Target, a flagellar FlbD family protein from unclassified Candidatus Arthromitus: MIQLTRTNDVVFYLNSNEIERIELIPETAIILLNGKTYIVKESIDEVIRRIIEFNRKIHYQYKKSVEN

Starting binder, a 125-residue nanobody: QVQLVETGGGLVQAGGSLRLSCAASGRGLVTLNMAWFRQAPGTEREFVALIRIFGPPIYADSVKGRFVISRDNDKNMAYLQMNSLKSEDTAIYYCGASNRLRPRYRGGKLGMDYWGQGTQVTVSS

Modelled complex:
Amino acid sequence: MIQLTRTNDVVFYLNSNEIERIELIPETAIILLNGKTYIVKESIDEVIRRIIEFNRKIHYQYKKSVEN
Amino acid sequence: QVQLVETGGGLVQAGGSLRLSCAASGRGLVTLNMAWFRQAPGTEREFVALIRIFGPPIYADSVKGRFVISRDNDKNMAYLQMNSLKSEDTAIYYCGASNRLRPRYRGGKLGMDYWGQGTQVTVSS
């Protein structure tokens, strides 16, 4: 899950695996596989950074659990 | 919203090397999946290589081991290093980019949202 902010300042969490594509119109538009669209305050670069960082967290947690 | 410009094409002898560049503007390359395609006269545009936001690069079988795709996110540039060139590599080379977070490469097909104008590569014997 990644944390995002709607244009009305409402914070929410999104499963990045549900994202199909990200467009700039001119705000960041996140289009899901089911067709739902979120307009968020975060830049495209920041959204991608949060997805990468979350993926690193999952990989670390998986690696730690396998080692034990 | 994304502009792509290829450079680095030219005439080269078989066995030689050439490096293509793709300059992007309008959006950071770190946020895009980038690919090279090529088209010889009388043929359809064919996939060459893909550099993904997530995961390793993907190459067409015909270029594996000879071509290397890379990018420099600070310069907003993508590259295709072409080694051991053959006459069969003669084509117009296009860079493309996709808004899709996870592109699908199925049956040799890959969709792009943005295209460059292309750069000619000619490999002589």
């Amino acid at each position: 899950m990644i944390q995002l902010t709607r244009t009305n300042d409402v914070v929410f969490y999104l499963n990045s695996n549900e994202i199909e594509r990200i467009e700039l119109i001119p705000e960041t538009a996140i289009i899901l596989l089911n067709g739902k669209t979120y307009i968020v305050k975060e830049s495209i670069d920041e959204v991608i950074r949060r997805i990468i960082e979350f993926n690193r967290k999952i990989h670390y947690q998986y690696k730690k659990s396998v080692e034990n | 919203q994304v502009q792509l410009v290829e450079t680095g094409g030219g005439l080269v002898q078989a066995g030689g090397s050439l490096r293509l560049s793709c300059a992007a503007s309008g959006r950071g390359l770190v946020t895009l999946n980038m690919a090279w395609f090529r088209q010889a006269p009388g043929t359809e545009r064919e996939f060459v290589a893909l550099i993904r936001i997530f995961g390793p690069p993907i190459y067409a079988d015909s270029v594996k081991g000879r071509f290397v795709i890379s990018r420099d996110n600070d310069k907003n540039m993508a590259y295709l290093q072409m080694n051991s060139l053959k006459s069969e590599d003669t084509a117009i080379y296009y860079c493309g980019a996709s808004n899709r977070l996870r592109p699908r490469y199925r049956g040799g097909k890959l969709g792009m949202d943005y295209w460059g104008q292309g750069t000619q590569v000619t490999v002589s014997s």

The site combines a target strand (E20 to L24), the residues just before it (S16, N17, I19) and a helical face bearing I44, D45, I48, I51, I52 and N55. At the start, the binder's CDR1 and CDR2 loops lie against that face, while CDR3 meets the S16 to E20 stretch. Numbering is sequential along each chain and follows no antibody scheme.

All structures and outcomes here are computed, with each model judged at its interface, and none is measured. Each variant is built on the running best, initially the starting binder. Mutations always refer to the binder.

## Variant 1

The first variant is R27Y+V30L+F54V. R27 hydrogen-bonds to the backbone of target I22 and touches I44, V30 grazes target D45 and I48, and F54 covers target I51 and I52. This binder is expected to bind far less avidly than the running best. No reliable complex emerges, so the cause is open, though valine may be too short to cover the isoleucine pair.

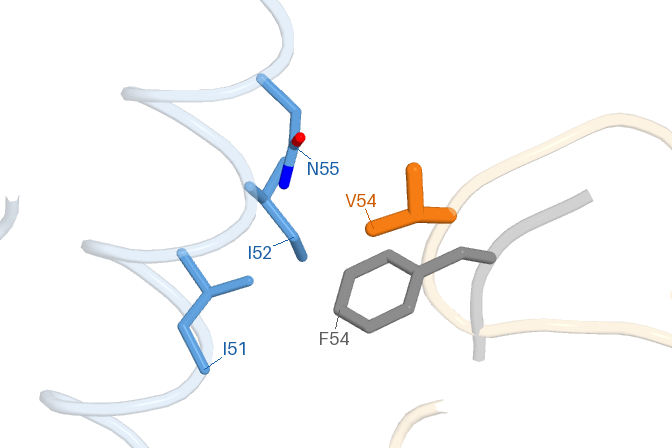
F54V beside target I51, I52 and N55, with the old side chain gray, the new one orange and target residues blue. In every panel, a dashed line is a polar contact in that particular model; a bond that most other predictions lack is treated as absent in the text.

## Variant 2

In G28P+T31I+F54L, G28 starts without a steady contact, T31 lies against target I44, D45 and I48, and F54 against I51 and I52. The mutations are predicted to strengthen binding, and all three are carried forward.

P28 reaches target I44, I31 spans I22 and I44, and L54 keeps phenylalanine's partners. Binder V30 settles against target I44 and I48, and R27 trades its backbone hydrogen bond for a salt bridge to target E23. A fuller nonpolar cover over the isoleucines probably helps, although no mutation is isolated.

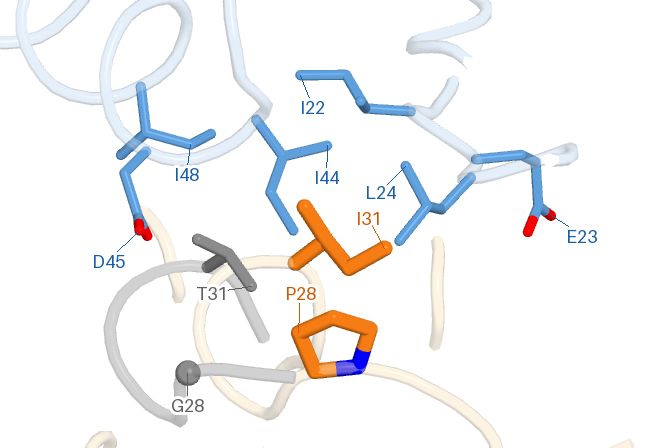
T31I and G28P with target I22, E23, L24, I44, D45 and I48.

## Variant 3

Next is V30H+N99L+R102H. V30 touches target I44 and I48, N99 hydrogen-bonds to target E23, and R102 hydrogen-bonds to target N17 and the backbone of S16 and I19. The modelled variant engages the target much less strongly than the running best.

H30 retains only I44, L99 merely skims the strand, and H102 keeps only the S16 bond. Binder P28 also leaves I44. Histidine probably lacks the reach to serve several acceptors as arginine does.

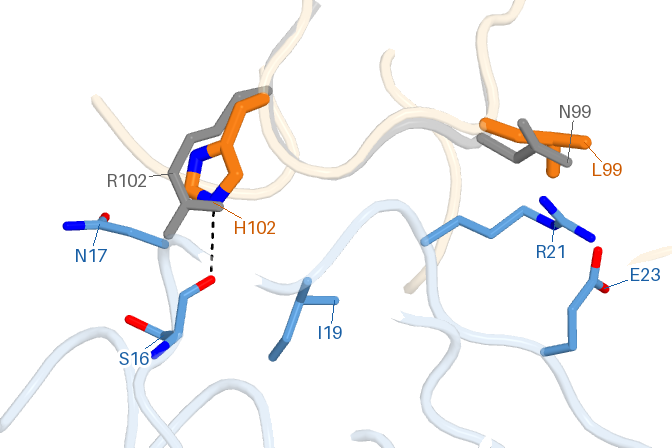
R102H and N99L with target S16, N17, I19, R21 and E23.

## Variant 4

V30R+L101I+G111V alters V30, which rests on target I44 and I48, and G111, which has no stable partner. L101 touches target I19 and shares a backbone hydrogen bond with E20. The predicted effect on binding is favorable, and this becomes the running best.

R30 stays against I44 and forms a salt bridge with target D45. I101 keeps the backbone bond and now contacts I19, E20 and I22, while V111 remains unengaged. The charge pair and the wider strand contact are both plausible contributors, the latter perhaps because β-branched residues suit an extended backbone.

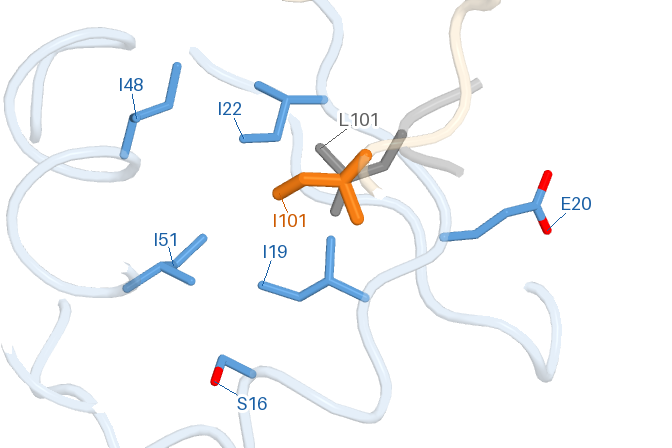
L101I with target I19, E20, I22, I48 and I51.

## Variant 5

P28L+I31F+I101L replaces P28, now only brushing target L24 and I44; I31, which spans target I22 and I44; and I101, which lies along target I19, E20 and I22. Were the binder to take these on, the expected result would be a loss of binding.

The binder shifts position. L28 finds no steady partner, F31 contacts only the helix (I44, D45, I48), and L101 retains I19 and its backbone bond. Both 31 and 101 lose target I22, suggesting that this strand residue helps seat the binder.

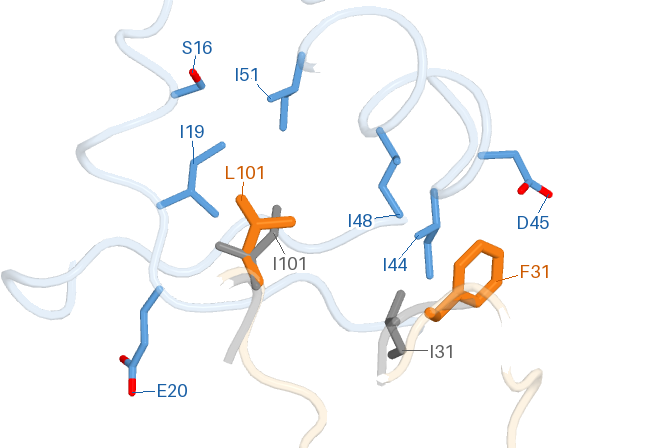
I101L and I31F with target I19, E20, I44, D45 and I48.

## Variant 6

R30I+I31P changes R30, which touches target I44 and pairs with D45, and I31, which bridges target I22 and I44. With these mutations, predicted binding appears greatly diminished. The model finds no dependable placement. Isoleucine cannot form the salt bridge, and proline may distort CDR1.

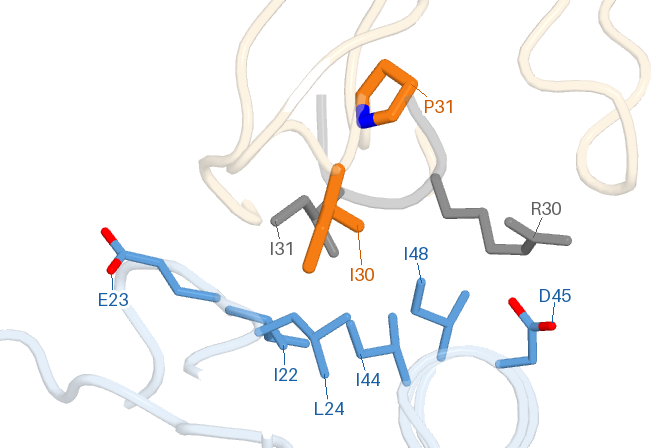
R30I and I31P with target I22, I44, D45 and I48.

## Variant 7

In L54F+G55P+R102Y, the outgoing L54 covers target I51 and I52, G55 has no regular contact, and R102 hydrogen-bonds to the backbone of target S16, N17 and I19. This variant is predicted to bind much less avidly than the running best, and its docking is unresolved. The starting binder accommodates F54, so a stiffened CDR2 or the loss of arginine's hydrogen bonds may matter more.

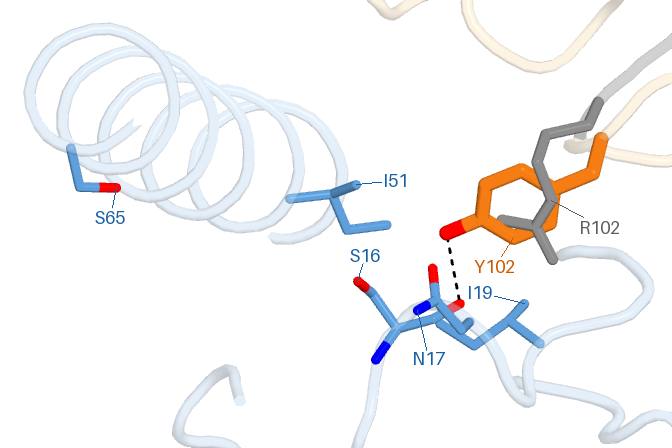
R102Y with target S16, N17 and I19.

## Variant 8

R27S+N99G+R100K involves two salt-bridging residues, R27 with target E23 and R100 with target E20, along with N99, which now only grazes the strand. The mutations leave predicted binding about as it is, and are not retained.

S27 has no steady contact, G99 skims E20 and R21, and K100 preserves the E20 bridge. Binder I31 gains contact with target E23. The bridge from position 27 thus seems dispensable, at least in this combination.

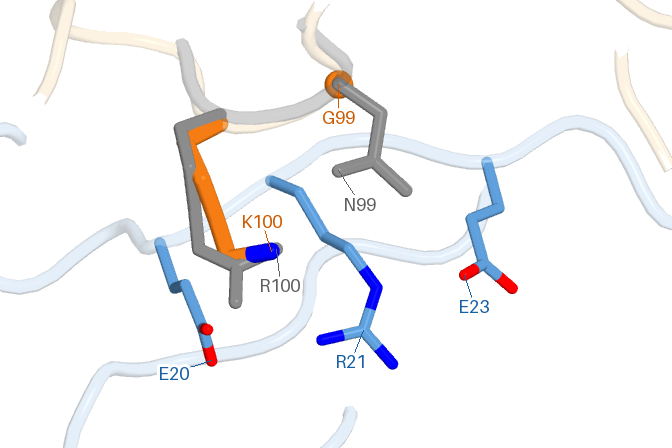
R100K and N99G with target E20, R21 and E23.

## Variant 9

R27T+P28A+R100Y replaces the same two arginines, partners of target E23 and E20, plus P28, which lightly touches target L24 and I44. In the prediction, this variant engages the target far less strongly than the running best.

T27 and A28 make no lasting contact, and Y100 lies against E20 without a charge pair. Possible causes include losing both bridges together, tyrosine's bulk and a looser CDR1 without proline.

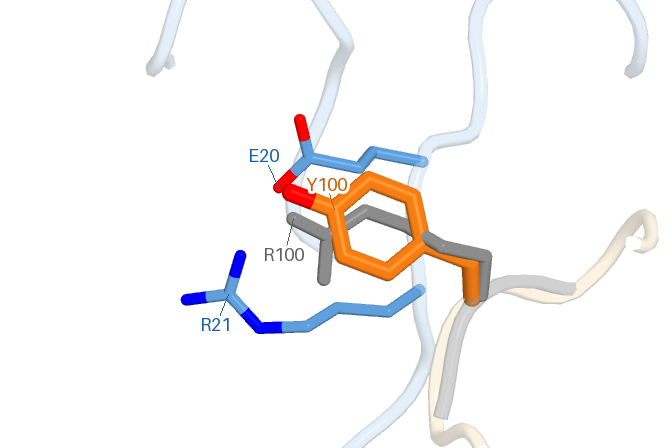
R100Y with target E20 and R21.

## Variant 10

I31E+R52K+L54F alters I31, which sits on target I22 and I44; R52, which has no steady target contact; and L54, which sits on target I51 and I52. The computed effect on binding is strongly unfavorable, with no credible complex. Glutamate at 31 would put a negative charge against isoleucines and near target E23 and D45, a likely liability.

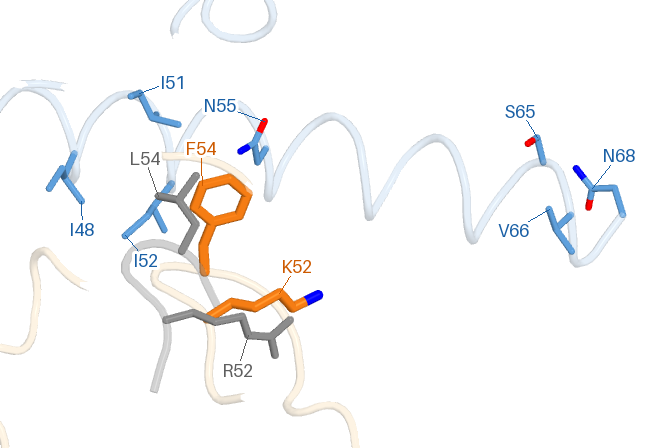
L54F and R52K with target I48, I51, I52 and N55.

## Variant 11

R52Y+G55R changes two CDR2 residues, neither in steady contact with the target. Adopting them is predicted to cause a large loss of binding.

Y52 gains no partner and R55 only brushes target N55, while binder L54 comes away from target I51 and I52. Binder R52, G55 or both may therefore shape the loop that presents L54.

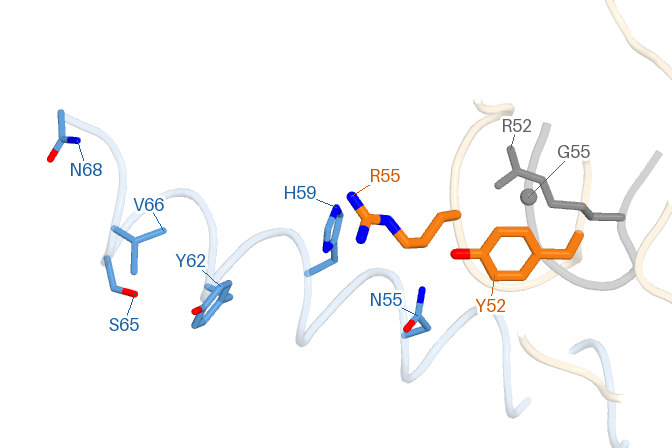
G55R and R52Y with target N55, H59, Y62 and S65.

## Variant 12

In R100Y+I101P, the outgoing R100 pairs with target E20, and I101 lines target I19 to I22 and bonds to the E20 backbone. Under these mutations, modelled binding appears sharply reduced, and no trustworthy pose results. Proline has no amide hydrogen and may disrupt the backbone pairing, but R100Y also accompanies the predicted loss in variant 9.

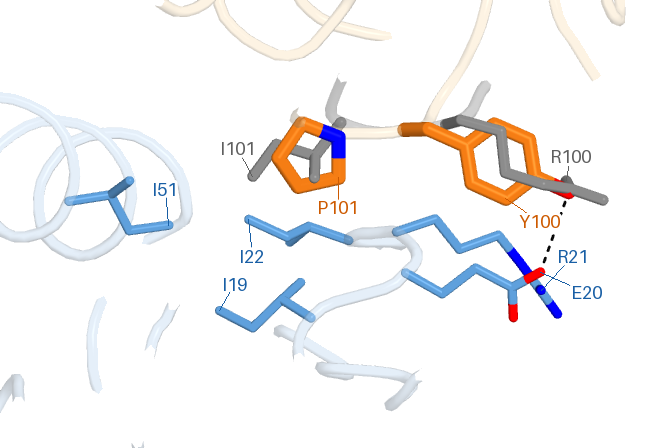
I101P and R100Y with target I19, E20, R21 and I22.

## Variant 13

G55T+I58F+N99A affects G55 and I58, both without stable contacts, and N99, which skims target E20, R21 and E23. This binder is expected to bind less avidly than the running best.

T55 and F58 stay unengaged, and A99 still grazes E20 and R21. The contacts do not explain the decline; a change in CDR2 shape is one possibility.

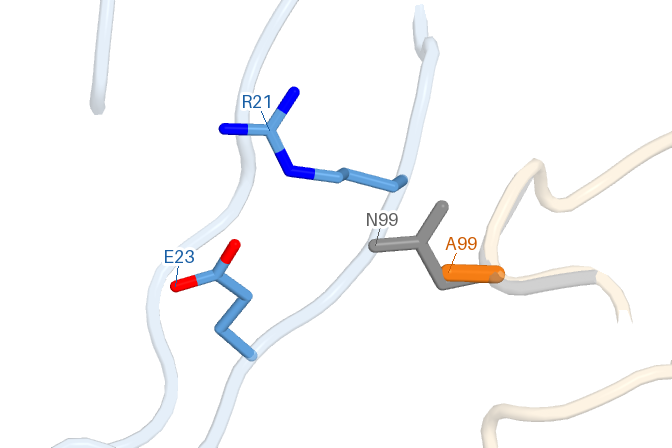
N99A with target R21 and E23.

## Variant 14

R27Y+R30F+I31K replaces R27 and R30, which pair with target E23 and D45, and I31, which lies on target I22 and I44. The combination is predicted to weaken binding severely. No convincing pose is obtained. Removing both CDR1 salt bridges while placing a charge on the nonpolar patch could account for this.

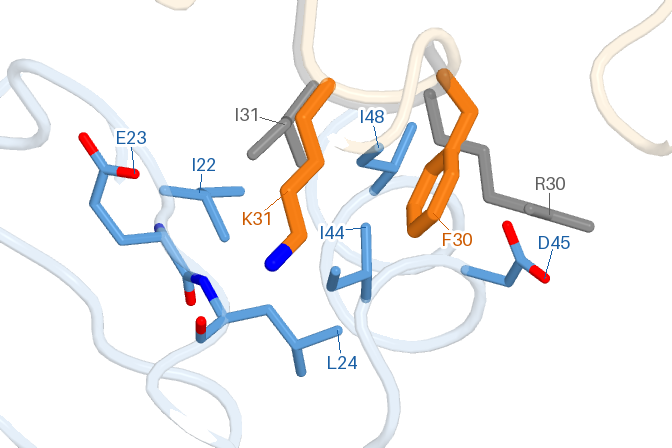
R30F and I31K, with the variant laid onto the earlier design's pose, beside target I22, E23, I44 and D45.

## Variant 15

I31V+R52K+L54I changes I31, on target I22 and I44; R52, without a regular partner; and L54, on target I51 and I52. The modelled variant engages the target much less strongly than the running best.

V31 and I54 keep the same partners and K52 gains none, but binder I101 loses target I22. That alone hardly explains so large a decline. Exact side-chain shape, or loop support from R52, may matter even when chemical character is conserved.

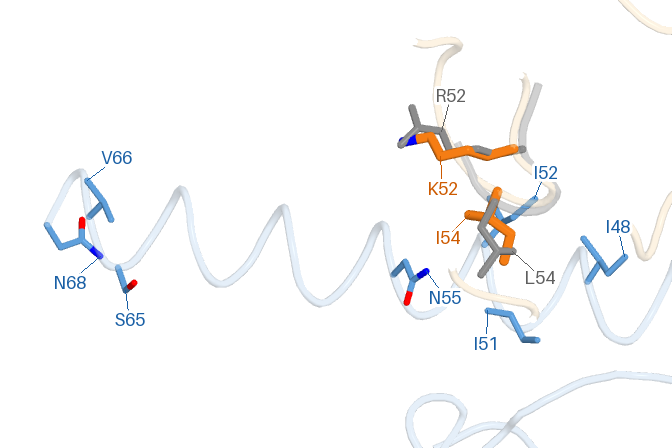
L54I and R52K with target I48, I51, I52 and N55.

## Variant 16

N99V+R106I alters N99, in glancing contact with target E20, R21 and E23, and R106, which has no steady contact. The predicted effect on binding is favorable, and both mutations join the running best.

V99 rests against target R21, presumably its aliphatic stem, while I106 stays unengaged. Binder I31 adds contact with target E23, although R27 now lies near the like-charged target R21. Valine may fit the strand more snugly than the other residues tried at 99, but an indirect contribution from R106I cannot be excluded.

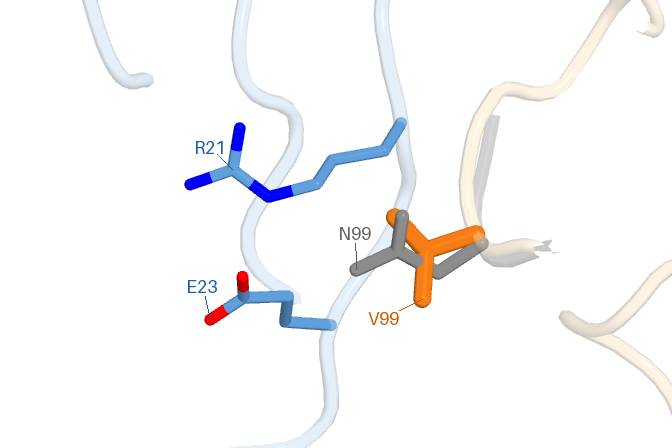
N99V with target R21 and E23.

## Variant 17

In R27P+I53F+L54Q, the outgoing R27 pairs with target E23 near R21, I53 touches target I48, and L54 covers target I51 and I52. Taking these on would be expected to bring a large loss of binding. The complex is not reliably modelled. Glutamine is a polar replacement on a nonpolar face, phenylalanine may crowd I48, and proline may bend CDR1.

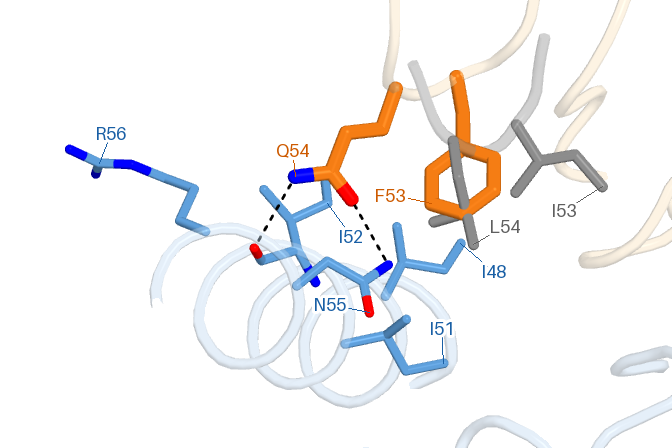
L54Q and I53F with target I48, I51, I52 and N55.

## Variant 18

I53T+L54N+V99E replaces I53 and L54, which together cover target I48, I51 and I52, and V99, which leans on target R21. With these mutations, predicted binding appears much diminished, and no dependable pose forms. Smaller polar residues probably cover the isoleucines poorly, and E99 could be repelled by target E20 and E23 despite the neighboring R21.

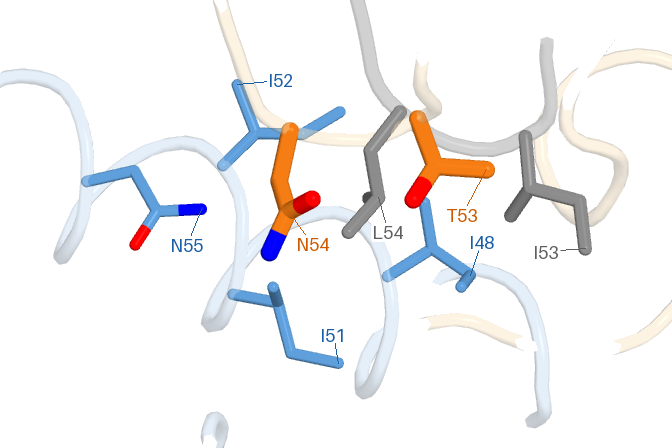
L54N and I53T with target I48, I51, I52 and N55.

## Variant 19

I31L+R100N+G108S changes I31, which contacts target I22, E23 and I44; R100, which pairs with target E20; and G108, which has no steady partner. This binder is predicted to bind about as avidly as the running best, and is not adopted.

L31 keeps I22 and I44, N100 only grazes E20 and R21, and S108 is unengaged. Binder R27 moves away from target R21 and regains its hydrogen bond to the I22 backbone, while R30 loses I48 and V99 loses R21. The E20 salt bridge seems expendable here, perhaps offset by the rearrangement of R27.

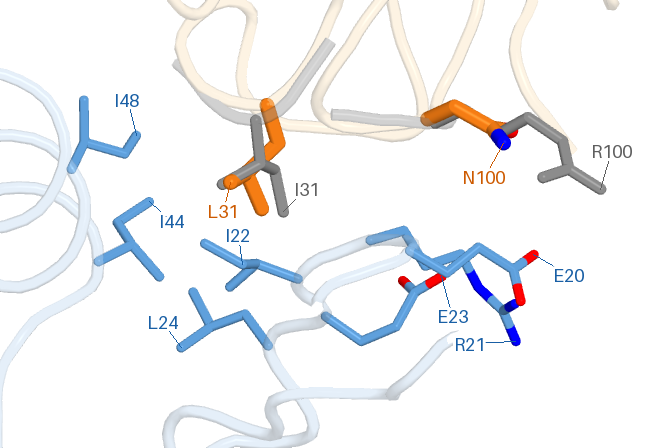
I31L and R100N with target E20, R21, I22, E23 and I44.

## The resulting design

The overall best is variant 16, which carries G28P+V30R+T31I+F54L+N99V+L101I+R106I+G111V. It is predicted to bind far better than the starting binder, with moderate confidence in the modelled interface.

Final sequence: QVQLVETGGGLVQAGGSLRLSCAASGRPLRILNMAWFRQAPGTEREFVALIRILGPPIYADSVKGRFVISRDNDKNMAYLQMNSLKSEDTAIYYCGASVRIRPRYIGGKLVMDYWGQGTQVTVSS

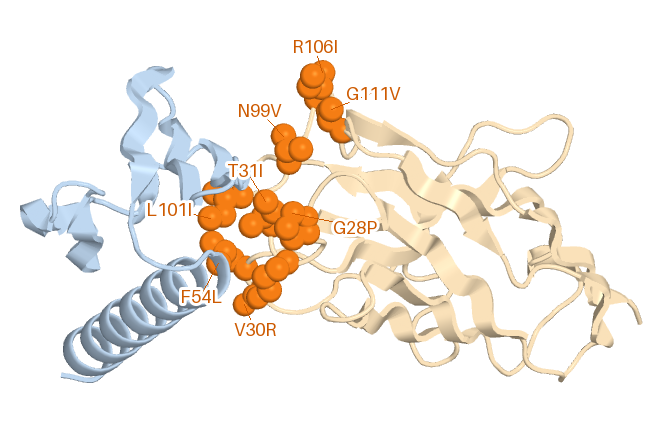
The whole final complex, with the target pale blue, the binder pale orange and side chains that differ from the start as orange spheres.

## What the target wants

Because mutations arrive in groups, preferences at single positions are inferences. The predictions favor aliphatic cover over the target's isoleucines: binder P28 on I44, isoleucine or leucine at 31 across I22 and I44, I53 on I48, and L54 on I51 and I52. Along the target strand they favor valine at binder position 99 against R21, and isoleucine at 101, which contacts I19 and I22 and bonds to the E20 backbone.

Around this core, they favor arginine at binder position 30 to pair with target D45, and at 102 to hydrogen-bond to the backbone of target S16 and I19. The salt bridges from binder R27 to target E23 and from R100 to E20 look more negotiable, since each is lost in one variant with little predicted change.

The predictions disfavor variants with charge at binder position 31, polar residues at 53 and 54, proline at 31 or 101, or tyrosine at 100. Even similar nonpolar residues are not safely interchangeable. Binder R52 and G55 seem best left alone: neither holds the target steadily, yet every variant that changes either is predicted to bind worse.